Substitutions in a nanobody against GlmU from Ahrensiaceae

The target is the bifunctional protein GlmU from Ahrensiaceae.

Target sequence: MIGAIVLAAGRSTRFGEENKLLAEWGGKPLVRHVVDAALASQLDRVVVVTGHEPELVEAALQEGIATIQNYEFREGMAGSIRAGSYRLQGHMHVMVLLGDMPLVTSQHIDRMIAAFDGERIVAATCDGEIGNPVLFPKTQFAPLKCLDGDRGARSLMSENSTITVEIGQAAARDFDTQDELIAHSTGPNTS

Starting nanobody, numbered sequentially from its first residue: QVQLVESGGGLVQPGGSLRLSCAASGFTLSSADVGWYRQAPGKQRELVARFLTRIVTDYADSVKGRFTISGDNAKNTVYLQMNSLKPEDTAVYYCNADRSGSLLDPEEYDYWGQGTQVTVSS

Backbone model:
């Protein structure tokens, strides 16, 4: 079984701005894109980890989706991973997805699942550079829950053999793109 | 080391245009959420426009259709094109670069520029 943890803890709002996960893009809240992709994929279970404004984030999702709030979301990613793993309630392989990466599709997720051998980490790539999402075999789940703020999951990938699946810009948070992304962001404006 | 530097402010007549620039050094803007904020005398700082993950643009209602946020990754710079300027747009404009930690890159930051004055008066 492969479960998903969607990280949607967000950042605090300031100066009247809306939580970025709730900003509308492509006709729905930003977070909804990756959650919809996960639910449409071959993933066996999906959990969304909330933090900032949990009621608003939950309202943006399908009714009945499994959620859990990380009350300490400001202190790093590891707490959200631990909360999500508790909510999954199983000894399973885990795909970690970021709630603010709306270009990830169910086809991208399914290609990563198809590449998975049950033993090695599977990482998405953009032009060969490792990005998100990342699928961890259950043997790596305990180390994953113990990551601290000074070390990301990259240390696990450098210490272990890793399968890569190229999904293009969907894997990147550090875009080396010109004005093309701006054209994407001029989609339907519902404000 | 780490800096955000705004430029392009100035005095302009109502209906005029300005383009603000926010140049980063010591870190990469393309990995951050970037926002333009403004503060008029006697008022609280408010969001003007933001770039979320280089994909989503969001604008304050008061500037929609008049202001455009854009970026140039090669120059590590974000812009705010301001058209049809009104006296109500008079403020100090600040650039913000904000990044929360991620699974792969746990480093986080919240950087602010010093601001650039925009004055719209006849």
């Amino acid at each position: 079984m492969i479960g998903a943890i969607v990280l949607a803890a967000g950042r605090s709002t300031r100066f009247g701005e809306e939580n970025k996960l709730l900003a509308e893009w492509g006709g729905k809240p930003l977070v909804r894109h990756v959650v919809d992709a996960a639910l449409a994929s071959q993933l066996d279970r999906v959990v969304v980890v909330t933090g900032h404004e949990p009621e608003l984030v939950e309202a943006a999702l399908q009714e009945g989706i499994a959620t859990i709030q990380n009350y300490e979301f400001r202190e790093g990613m590891a707490g959200s991973i631990r909360a999500g793993s508790y909510r999954l309630q199983g000894h399973m392989h885990v795909m970690v997805l970021l709630g603010d990466m709306p270009l990830v599709t169910s086809q991208h997720i399914d290609r990563m699942i198809a590449a998975f051998d049950g033993e090695r980490i599977v990482a998405a790539t953009c032009d060969g550079e490792i990005g998100n999402p990342v699928l961890f075999p259950k043997t790596q789940f305990a180390p994953l829950k113990c990551l601290d703020g000074d070390r990301g999951a990259r240390s696990l990938m450098s210490e272990n053999s890793t399968i890569t699946v190229e999904i293009g810009q969907a894997a990147a948070r550090d875009f080396d793109t010109q004005d093309e992304l701006i054209a994407h962001s001029t989609g339907p404006n519902t404000s | 080391q780490v800096q955000l530097v705004e430029s392009g402010g100035g005095l302009v007549q109502p209906g005029g245009s300005l383009r603000l620039s926010c140049a980063a050094s010591g870190f990469t803007l393309s990995s951050a959420d970037v926002g333009w904020y403004r503060q008029a005398p006697g008022k609280q700082r408010e969001l003007v426009a933001r770039f979320l993950t280089r994909i989503v643009t969001d604008y304050a209602d008061s500037v929609k259709g008049r202001f455009t946020i854009s970026g140039d990754n090669a120059k590590n710079t974000v812009y705010l094109q301001m058209n049809s300027l009104k006296p109500e747009d008079t403020a100090v404009y600040y650039c913000n670069a904000d990044r929360s930690g991620s699974l792969l890159d746990p480093e986080e930051y919240d950087y602010w520029g010093q601001g650039t004055q925009v004055t719209v008066s006849s």

The structures and binding effects described here are plausible, but all are computed predictions and none has been measured.

1. The first mutant carries two neighbouring substitutions in CDR2, Phe51→Tyr and Leu52→Gln. In the starting design, which is the current lead, Phe51 packs against the target's Ile182 and Leu52 lies against the target's Lys20. Predicted affinity falls sharply, and the model no longer places the binder with confidence, so there are no new contacts to read. Both substitutions add polarity to side chains that were making hydrophobic contact, which may be the problem, but the pair cannot be separated. The starting design stays the lead.

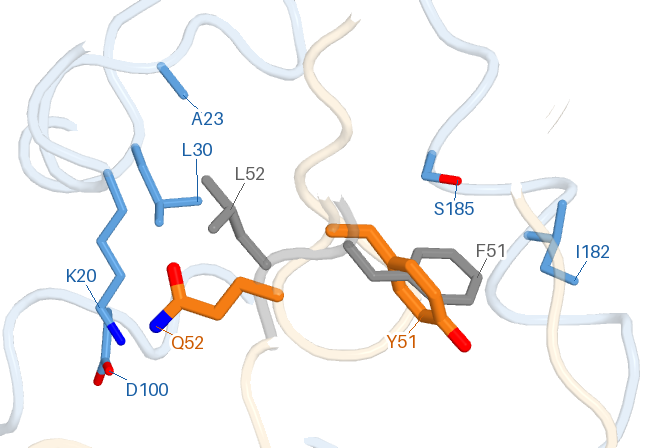
Phe51→Tyr and Leu52→Gln laid onto the earlier design's pose, with old side chains in gray, new ones in orange and target residues in blue, including Lys20, Asp100 and Ile182. Each close-up shows one of several predicted models, with close polar atoms joined by dashes; the description keeps to bonds found in a majority of the models.

2. The next mutant combines Ile55→Thr in CDR2 with Arg99→Lys in CDR3. Ile55 sits among the target's Trp25, Pro102 and Leu103, while Arg99 lies near the target's Arg173, a like charge. By the model, this mutant is much less likely to bind, and its position on the target is uncertain. Lysine keeps the positive charge at 99, whereas threonine is smaller and more polar than isoleucine and probably fills the greasy site less well. That makes Thr55 the likelier culprit, though not a proven one. The lead is unchanged.

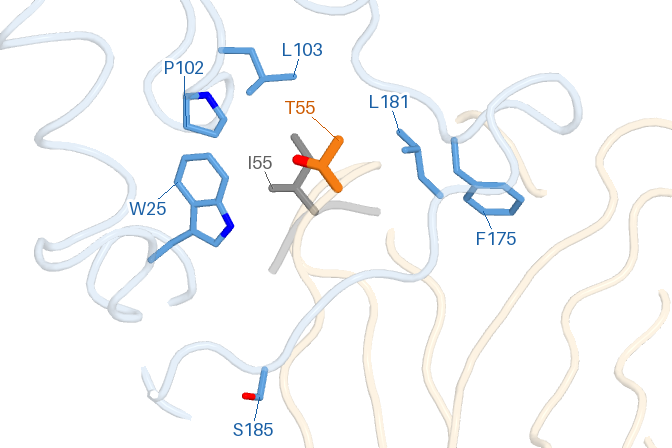
Ile55→Thr, shown with target residues Trp25, Pro102, Leu103 and Phe175.

3. Here Val56→Phe in CDR2 is paired with Asp105→Gln in CDR3. Val56 packs against the target's Trp25, and Asp105 forms a salt bridge with the target's Arg154. The predicted effect is strongly negative, again without a dependable pose. Phenylalanine is much bulkier than valine, and glutamine gives up the charge that faced Arg154; either could contribute, and this mutant does not say which. Neither substitution is kept.

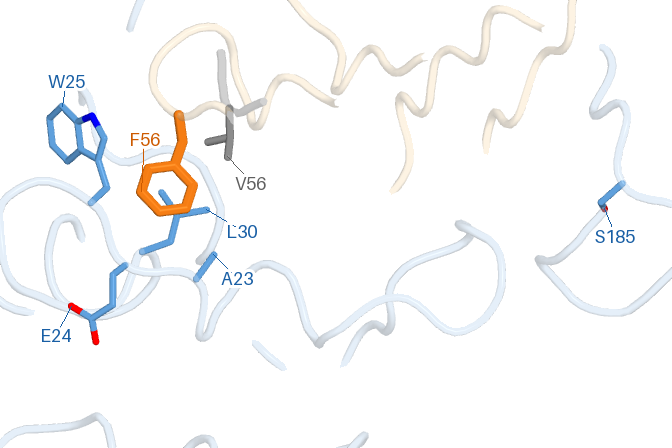
Val56→Phe, shown with target residues Glu24, Trp25 and Leu30.

4. This mutant has Ser30→Leu in CDR1 and Leu104→Val in CDR3. Ser30 only grazes the target's Arg173, Asp174 and Phe175. Leu104 is far more deeply engaged: it packs against Ile130, Gly131, Asn132, Val134, Ala153, Arg154 and Met157 of the target, and its backbone hydrogen-bonds to Arg154. Predicted binding is much weaker, and the model cannot settle on an arrangement. Valine is shorter than leucine and may leave part of this broad contact unfilled, although Leu30 could also be at fault. The starting design remains the lead.

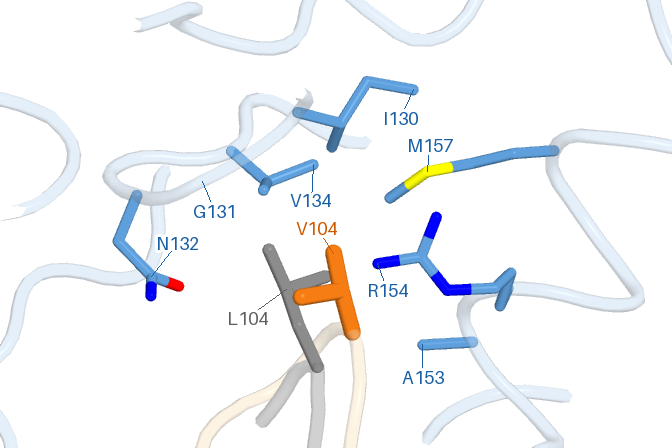
Leu104→Val, shown with target residues Ile130, Val134, Arg154 and Met157.

5. Phe51→Met is tested alone, at the CDR2 position that packs against the target's Ile182. The modelled interaction gets plainly weaker, though the drop is not among the largest, and the pose is not reliable enough to show what methionine touches. Methionine is hydrophobic but lacks the aromatic ring, so the ring itself may matter here. Phe51 stays.

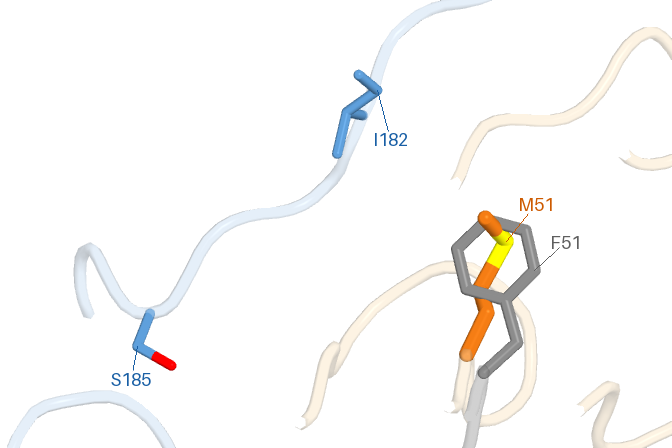
Phe51→Met, shown with target residues Ile182 and Ser185.

6. Leu103→Ala, also a single substitution, falls in the middle of CDR3. Leu103 packs against the target's Val96, Val134, Phe136 and Ala153, and shares a backbone-to-backbone hydrogen bond with Ala153. Predicted affinity drops a long way, and the placement of the binder becomes uncertain. Alanine removes most of the side chain, which probably leaves this hydrophobic site largely empty. With no other substitution present, the loss can be assigned to position 103. Leucine is retained.

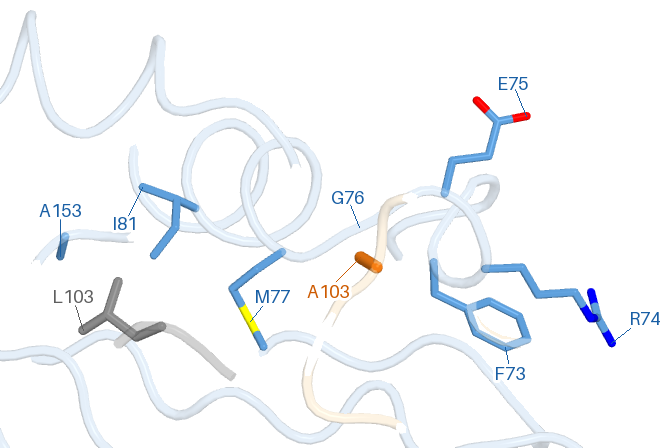
Leu103→Ala laid onto the earlier design's pose, with target residues including Met77, Ile81 and Ala153.

7. Two CDR3 substitutions come together, Gly101→Pro and Leu103→Ile. Gly101 makes only slight contact with the target's Met77 and Arg173; Leu103 holds the hydrophobic site just described. Predicted binding is stronger, and both substitutions are carried forward in a new lead. Pro101 now packs against Met77. Ile103 reaches Ile81 while keeping Val96, Phe136 and the backbone hydrogen bond with Ala153, and Phe51 picks up Leu181. There are costs: Arg50 loses its salt bridge with the target's Glu17, and Leu104 loses its backbone hydrogen bond to Arg154. The added hydrophobic contact may outweigh them, but the shares of Pro101 and Ile103 are unknown.

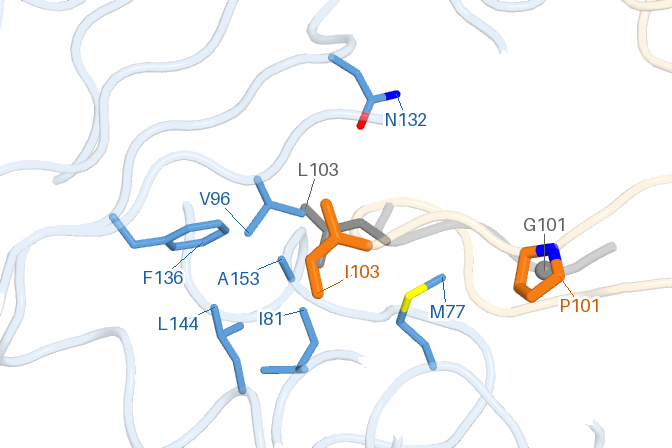
Gly101→Pro and Leu103→Ile, shown with target residues Met77, Ile81, Val96 and Phe136.

8. Arg50→Glu in CDR2 joins Ile103→Trp in CDR3. In the current lead, the Arg50 side chain hydrogen-bonds to the backbone of the target's Glu18, and Ile103 packs against Ile81, Val96 and Phe136. The mutant is far less likely to bind, by the model, and has no trustworthy pose. Glu50 would put a negative charge near the target's Glu17 and Glu18, and tryptophan is much larger than isoleucine; both are plausible causes that this pair cannot tell apart. The lead keeps Arg50 and Ile103.

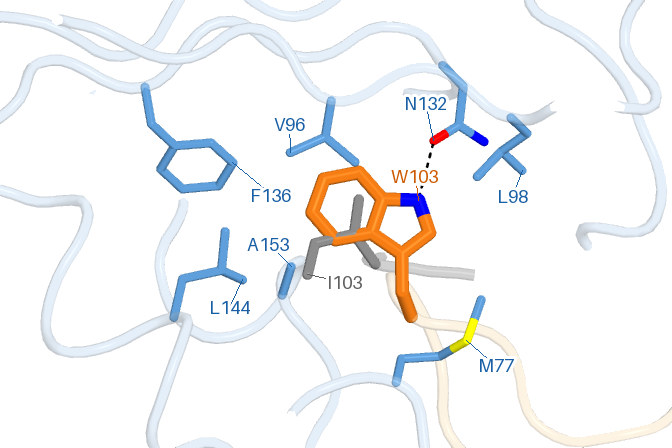
Ile103→Trp, shown with target residues Val96, Phe136, Leu144 and Ala153.

9. Asp98→Glu and Ile103→Gly are both in CDR3. Asp98 forms a salt bridge with the target's Arg11, and Ile103 fills the same hydrophobic site as before. The predicted effect is strongly negative, and the complex cannot be modelled confidently. Glutamate preserves the charge at 98, while glycine has no side chain to pack, so Gly103 is the more likely cause, in keeping with the large loss seen for alanine alone. Neither substitution is adopted.

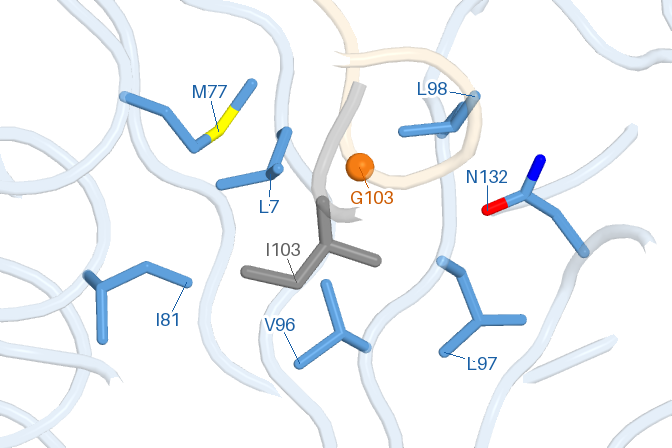
Ile103→Gly laid onto the earlier design's pose, with target residues including Met77, Ile81 and Val96.

10. Arg54→Leu is a single substitution in CDR2, where Arg54 packs against the target's Phe175. Predicted affinity hardly moves. Leu54 still packs on Phe175 and adds Asp174, and Ile103 gains Leu144. Against that, Phe51 loses Leu181, Ser102 loses Arg173, and Glu107 comes close to the target's Asp150, a like charge. Arginine was making a packing contact here, not a salt bridge, which may be why leucine can stand in for it. Arg54 remains in the lead.

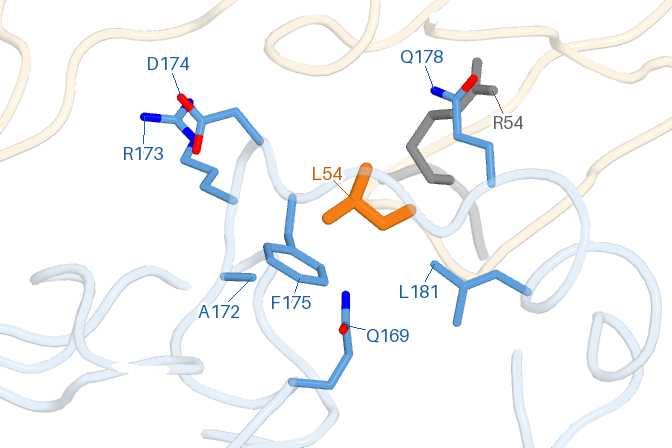
Arg54→Leu, shown with target residues Asp174, Phe175 and Leu181.

11. Ser30→Thr, on its own in CDR1, changes a residue that just brushes the target's Asp174 and Phe175. The model sees essentially no difference in binding. The Thr30 side chain now hydrogen-bonds to the backbone of Phe175, while Ser102 no longer packs against Arg173. One modest gain and one modest loss may simply cancel. The lead keeps Ser30.

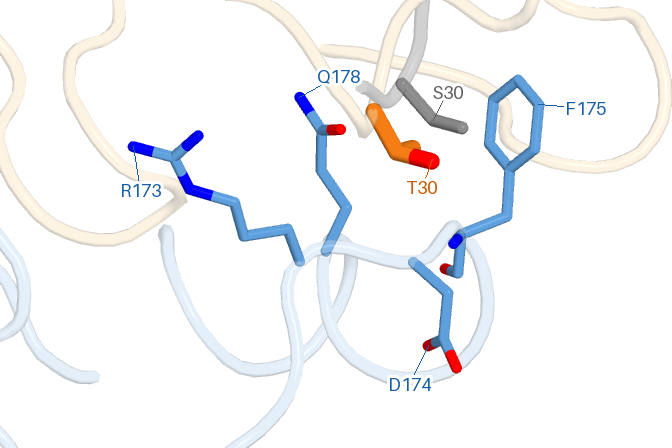
Ser30→Thr, shown with target residues Arg173, Asp174 and Phe175.

12. Two CDR3 substitutions are made, Leu104→Gly and Glu108→His. Leu104 packs against the target's Ile130, Gly131, Asn132, Val134, Arg154 and Met157; Glu108 forms a salt bridge with the target's Arg11. The modelled interaction gets much weaker, and no firm pose emerges. Glycine gives up the whole leucine side chain, and histidine gives up a negative charge facing an arginine. Both losses look costly, but their shares are not resolved. The lead stands.

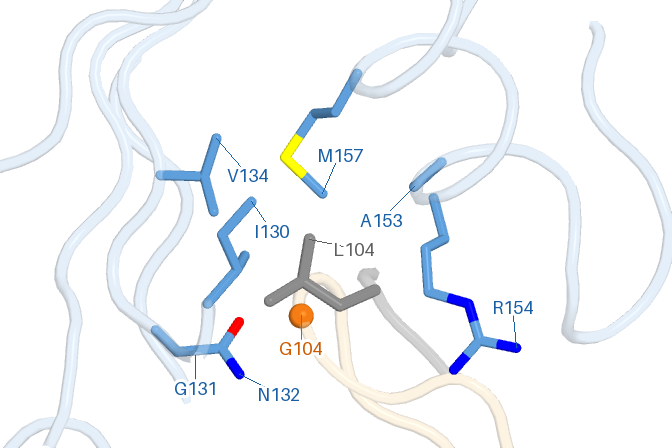
Leu104→Gly, shown with target residues Ile130, Val134, Arg154 and Met157.

13. Asp98→Glu returns, now with Glu107→Arg, also in CDR3. Asp98 has its salt bridge with the target's Arg11, and Glu107 has no lasting contact with the target. Predicted affinity rises, and both substitutions enter the lead. Glu98 now forms salt bridges with both Arg11 and Arg14, and Arg107 packs against the target's Asp150. Ser102 loses its packing on Arg173, and Asp105 loses its salt bridge with Arg154. Better charge matching at 98 and 107 is a reasonable explanation, although the two were not tested separately in this lead.

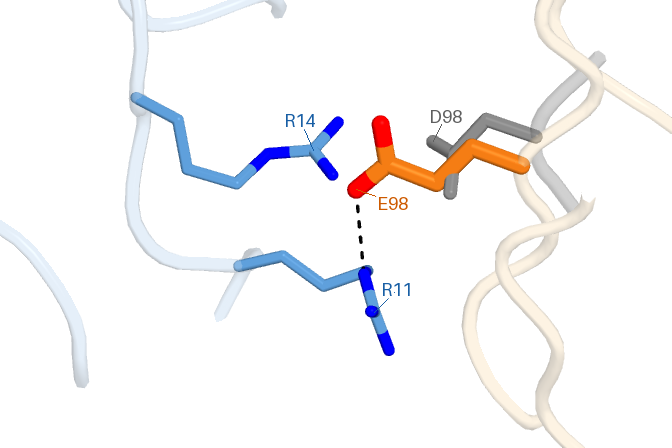
Asp98→Glu, shown with target residues Arg11 and Arg14.

14. Ser30→Thr in CDR1 is combined with Val56→Lys in CDR2. Ser30 has only a glancing contact with the target's Arg173, and Val56 packs against Trp25. Predicted binding is clearly weaker. Lys56 does form a salt bridge with the target's Glu18, Thr30 packs against Leu181, and Ile55 gains Leu30. However, Ile55 loses Leu103, Tyr37 loses its hydrogen bond to Glu17, and Glu98 now lies near Glu17, a like charge. Since Thr30 alone was neutral in the previous lead, suspicion falls on Lys56, whose new charge may not repay the lost hydrophobic packing. Neither substitution is kept.

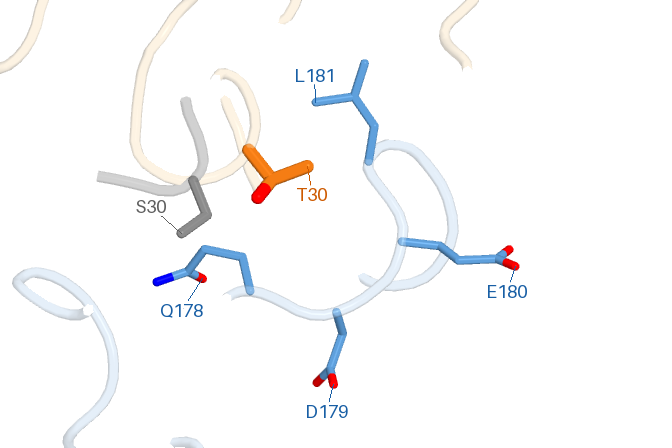
Ser30→Thr, shown with target residues Gln178, Asp179, Glu180 and Leu181.

15. Ile103→Arg and Tyr109→Phe are both in CDR3. Ile103 packs against the target's Ile81, Val96, Phe136 and Leu144, with its backbone hydrogen-bonded to that of Ala153; Tyr109 makes little contact with Arg11. Predicted affinity collapses, and the binding position is left unresolved. A charged arginine is a poor match for such a hydrophobic site, so it probably accounts for much of the loss, though Phe109 is not excluded. Ile103 and Tyr109 stay in the lead.

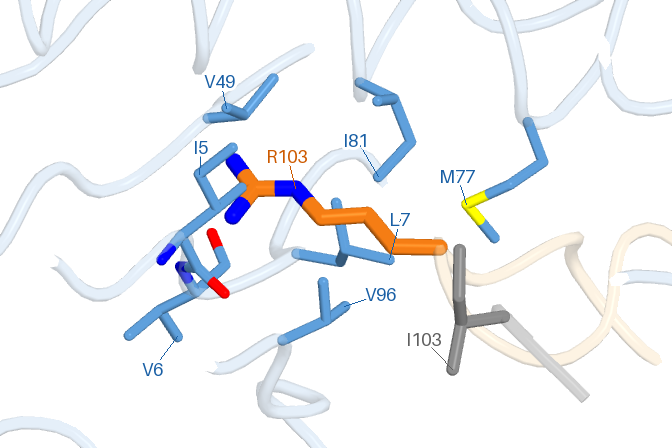
Ile103→Arg laid onto the earlier design's pose, with target residues including Val49, Met77, Ile81 and Val96.

16. Leu104→Met is tested alone at the CDR3 position that packs against Ile130, Gly131, Asn132, Val134, Arg154 and Met157 of the target. The predicted effect is close to nil. Met104 keeps Ile130, Val134, Arg154 and Met157, gives up Gly131 and Asn132, and adds Asp174; elsewhere, Pro106 loses Asp150. Methionine is also long and hydrophobic, which probably lets it replace leucine at little cost. Leu104 remains.

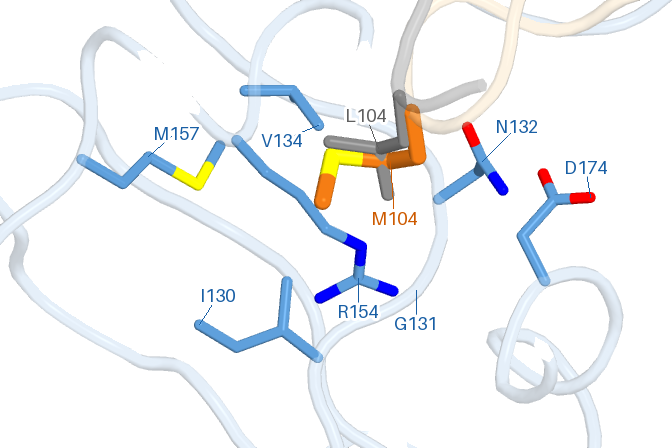
Leu104→Met, shown with target residues Ile130, Val134, Met157 and Asp174.

17. Ser102→Asp changes a CDR3 residue that packs against the target's Leu98 and hydrogen-bonds to Asp174. By the model, the mutant is about as likely to bind as the current lead. Asp102 still packs on Leu98 and forms a salt bridge with Arg173, and Leu104 regains its backbone hydrogen bond to Arg154. In exchange, the hydrogen bond to Asp174 disappears and Arg107 no longer packs on Asp150. The new charge pair may only offset what is lost. Ser102 is retained.

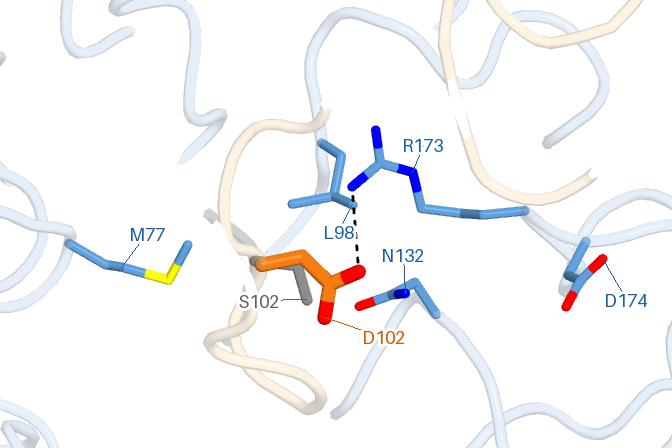
Ser102→Asp, shown with target residues Leu98, Arg173 and Asp174.

18. Ala32→Tyr, a single substitution in CDR1, replaces a residue with no steady contact with the target. Predicted binding is stronger, and Tyr32 joins the lead. Yet Tyr32 itself only skims the target's Asp176. Arg99 gains packing on Arg173 and Glu108 gains packing on Arg11, while Tyr37 loses its hydrogen bond to Glu17. These contacts do not clearly explain the improvement.

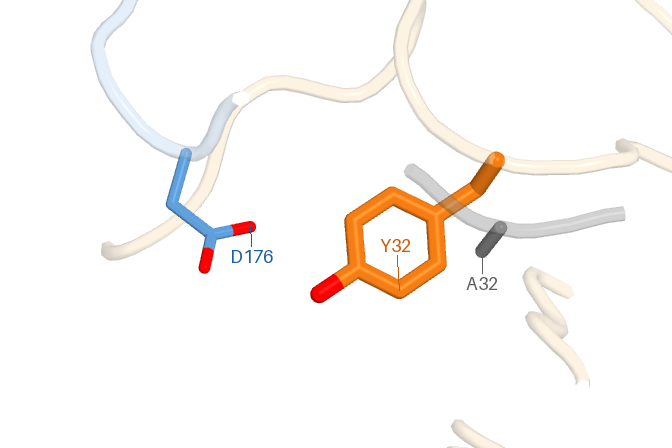
Ala32→Tyr, shown with target residue Asp176.

The last lead is the best design overall, and its predicted binding is far stronger than that of the start. It carries Ala32→Tyr, Asp98→Glu, Gly101→Pro, Leu103→Ile and Glu107→Arg.

Final sequence: QVQLVESGGGLVQPGGSLRLSCAASGFTLSSYDVGWYRQAPGKQRELVARFLTRIVTDYADSVKGRFTISGDNAKNTVYLQMNSLKPEDTAVYYCNAERSPSILDPREYDYWGQGTQVTVSS

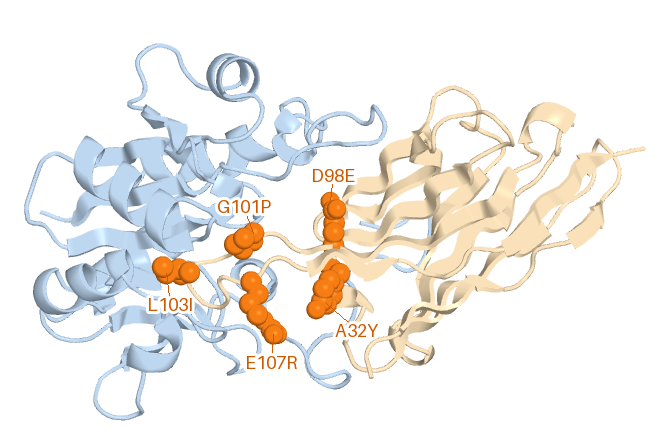
The whole final complex, with the target in pale blue, the binder in pale orange and the side chains that differ from the start as orange spheres.

What this target wants from a binder, as far as the predictions go, is a hydrophobic centre with matched charges around it. Position 103 matters most clearly. It favors a mid-sized aliphatic side chain, leucine or isoleucine, against Ile81, Val96, Phe136 and Leu144. Alanine alone is very costly there, and glycine, tryptophan and arginine all appear in mutants that do badly. Position 104 favors a long hydrophobic side chain, with leucine and methionine about equal; the mutants with valine or glycine fare much worse, though each carries a second substitution.

In CDR2, the predictions favor phenylalanine at 51, where methionine alone is worse. They also favor keeping Ile55 and Val56 beside Trp25, although every alternative at those two positions was tested in a pair.

Around this centre, charge should oppose charge. Acidic residues at 98, 108 and 110 suit Arg11 and Arg14, and Asp33 suits Lys20. Arg50 suits the neighbourhood of Glu17 and Glu18, and Arg107 suits Asp150. The gain with Glu98 and Arg107 belongs to the pair, as does the gain with Pro101 and Ile103. Tyr32 is favored on its own, for reasons the contacts leave open.

Positions 30, 54 and 102 look more forgiving: threonine, leucine and aspartate, respectively, change little when tested alone. The things to avoid are small, oversized or charged side chains at 103, shortened ones at 104, and, more tentatively, polar or charged replacements in the CDR2 patch that meets Trp25.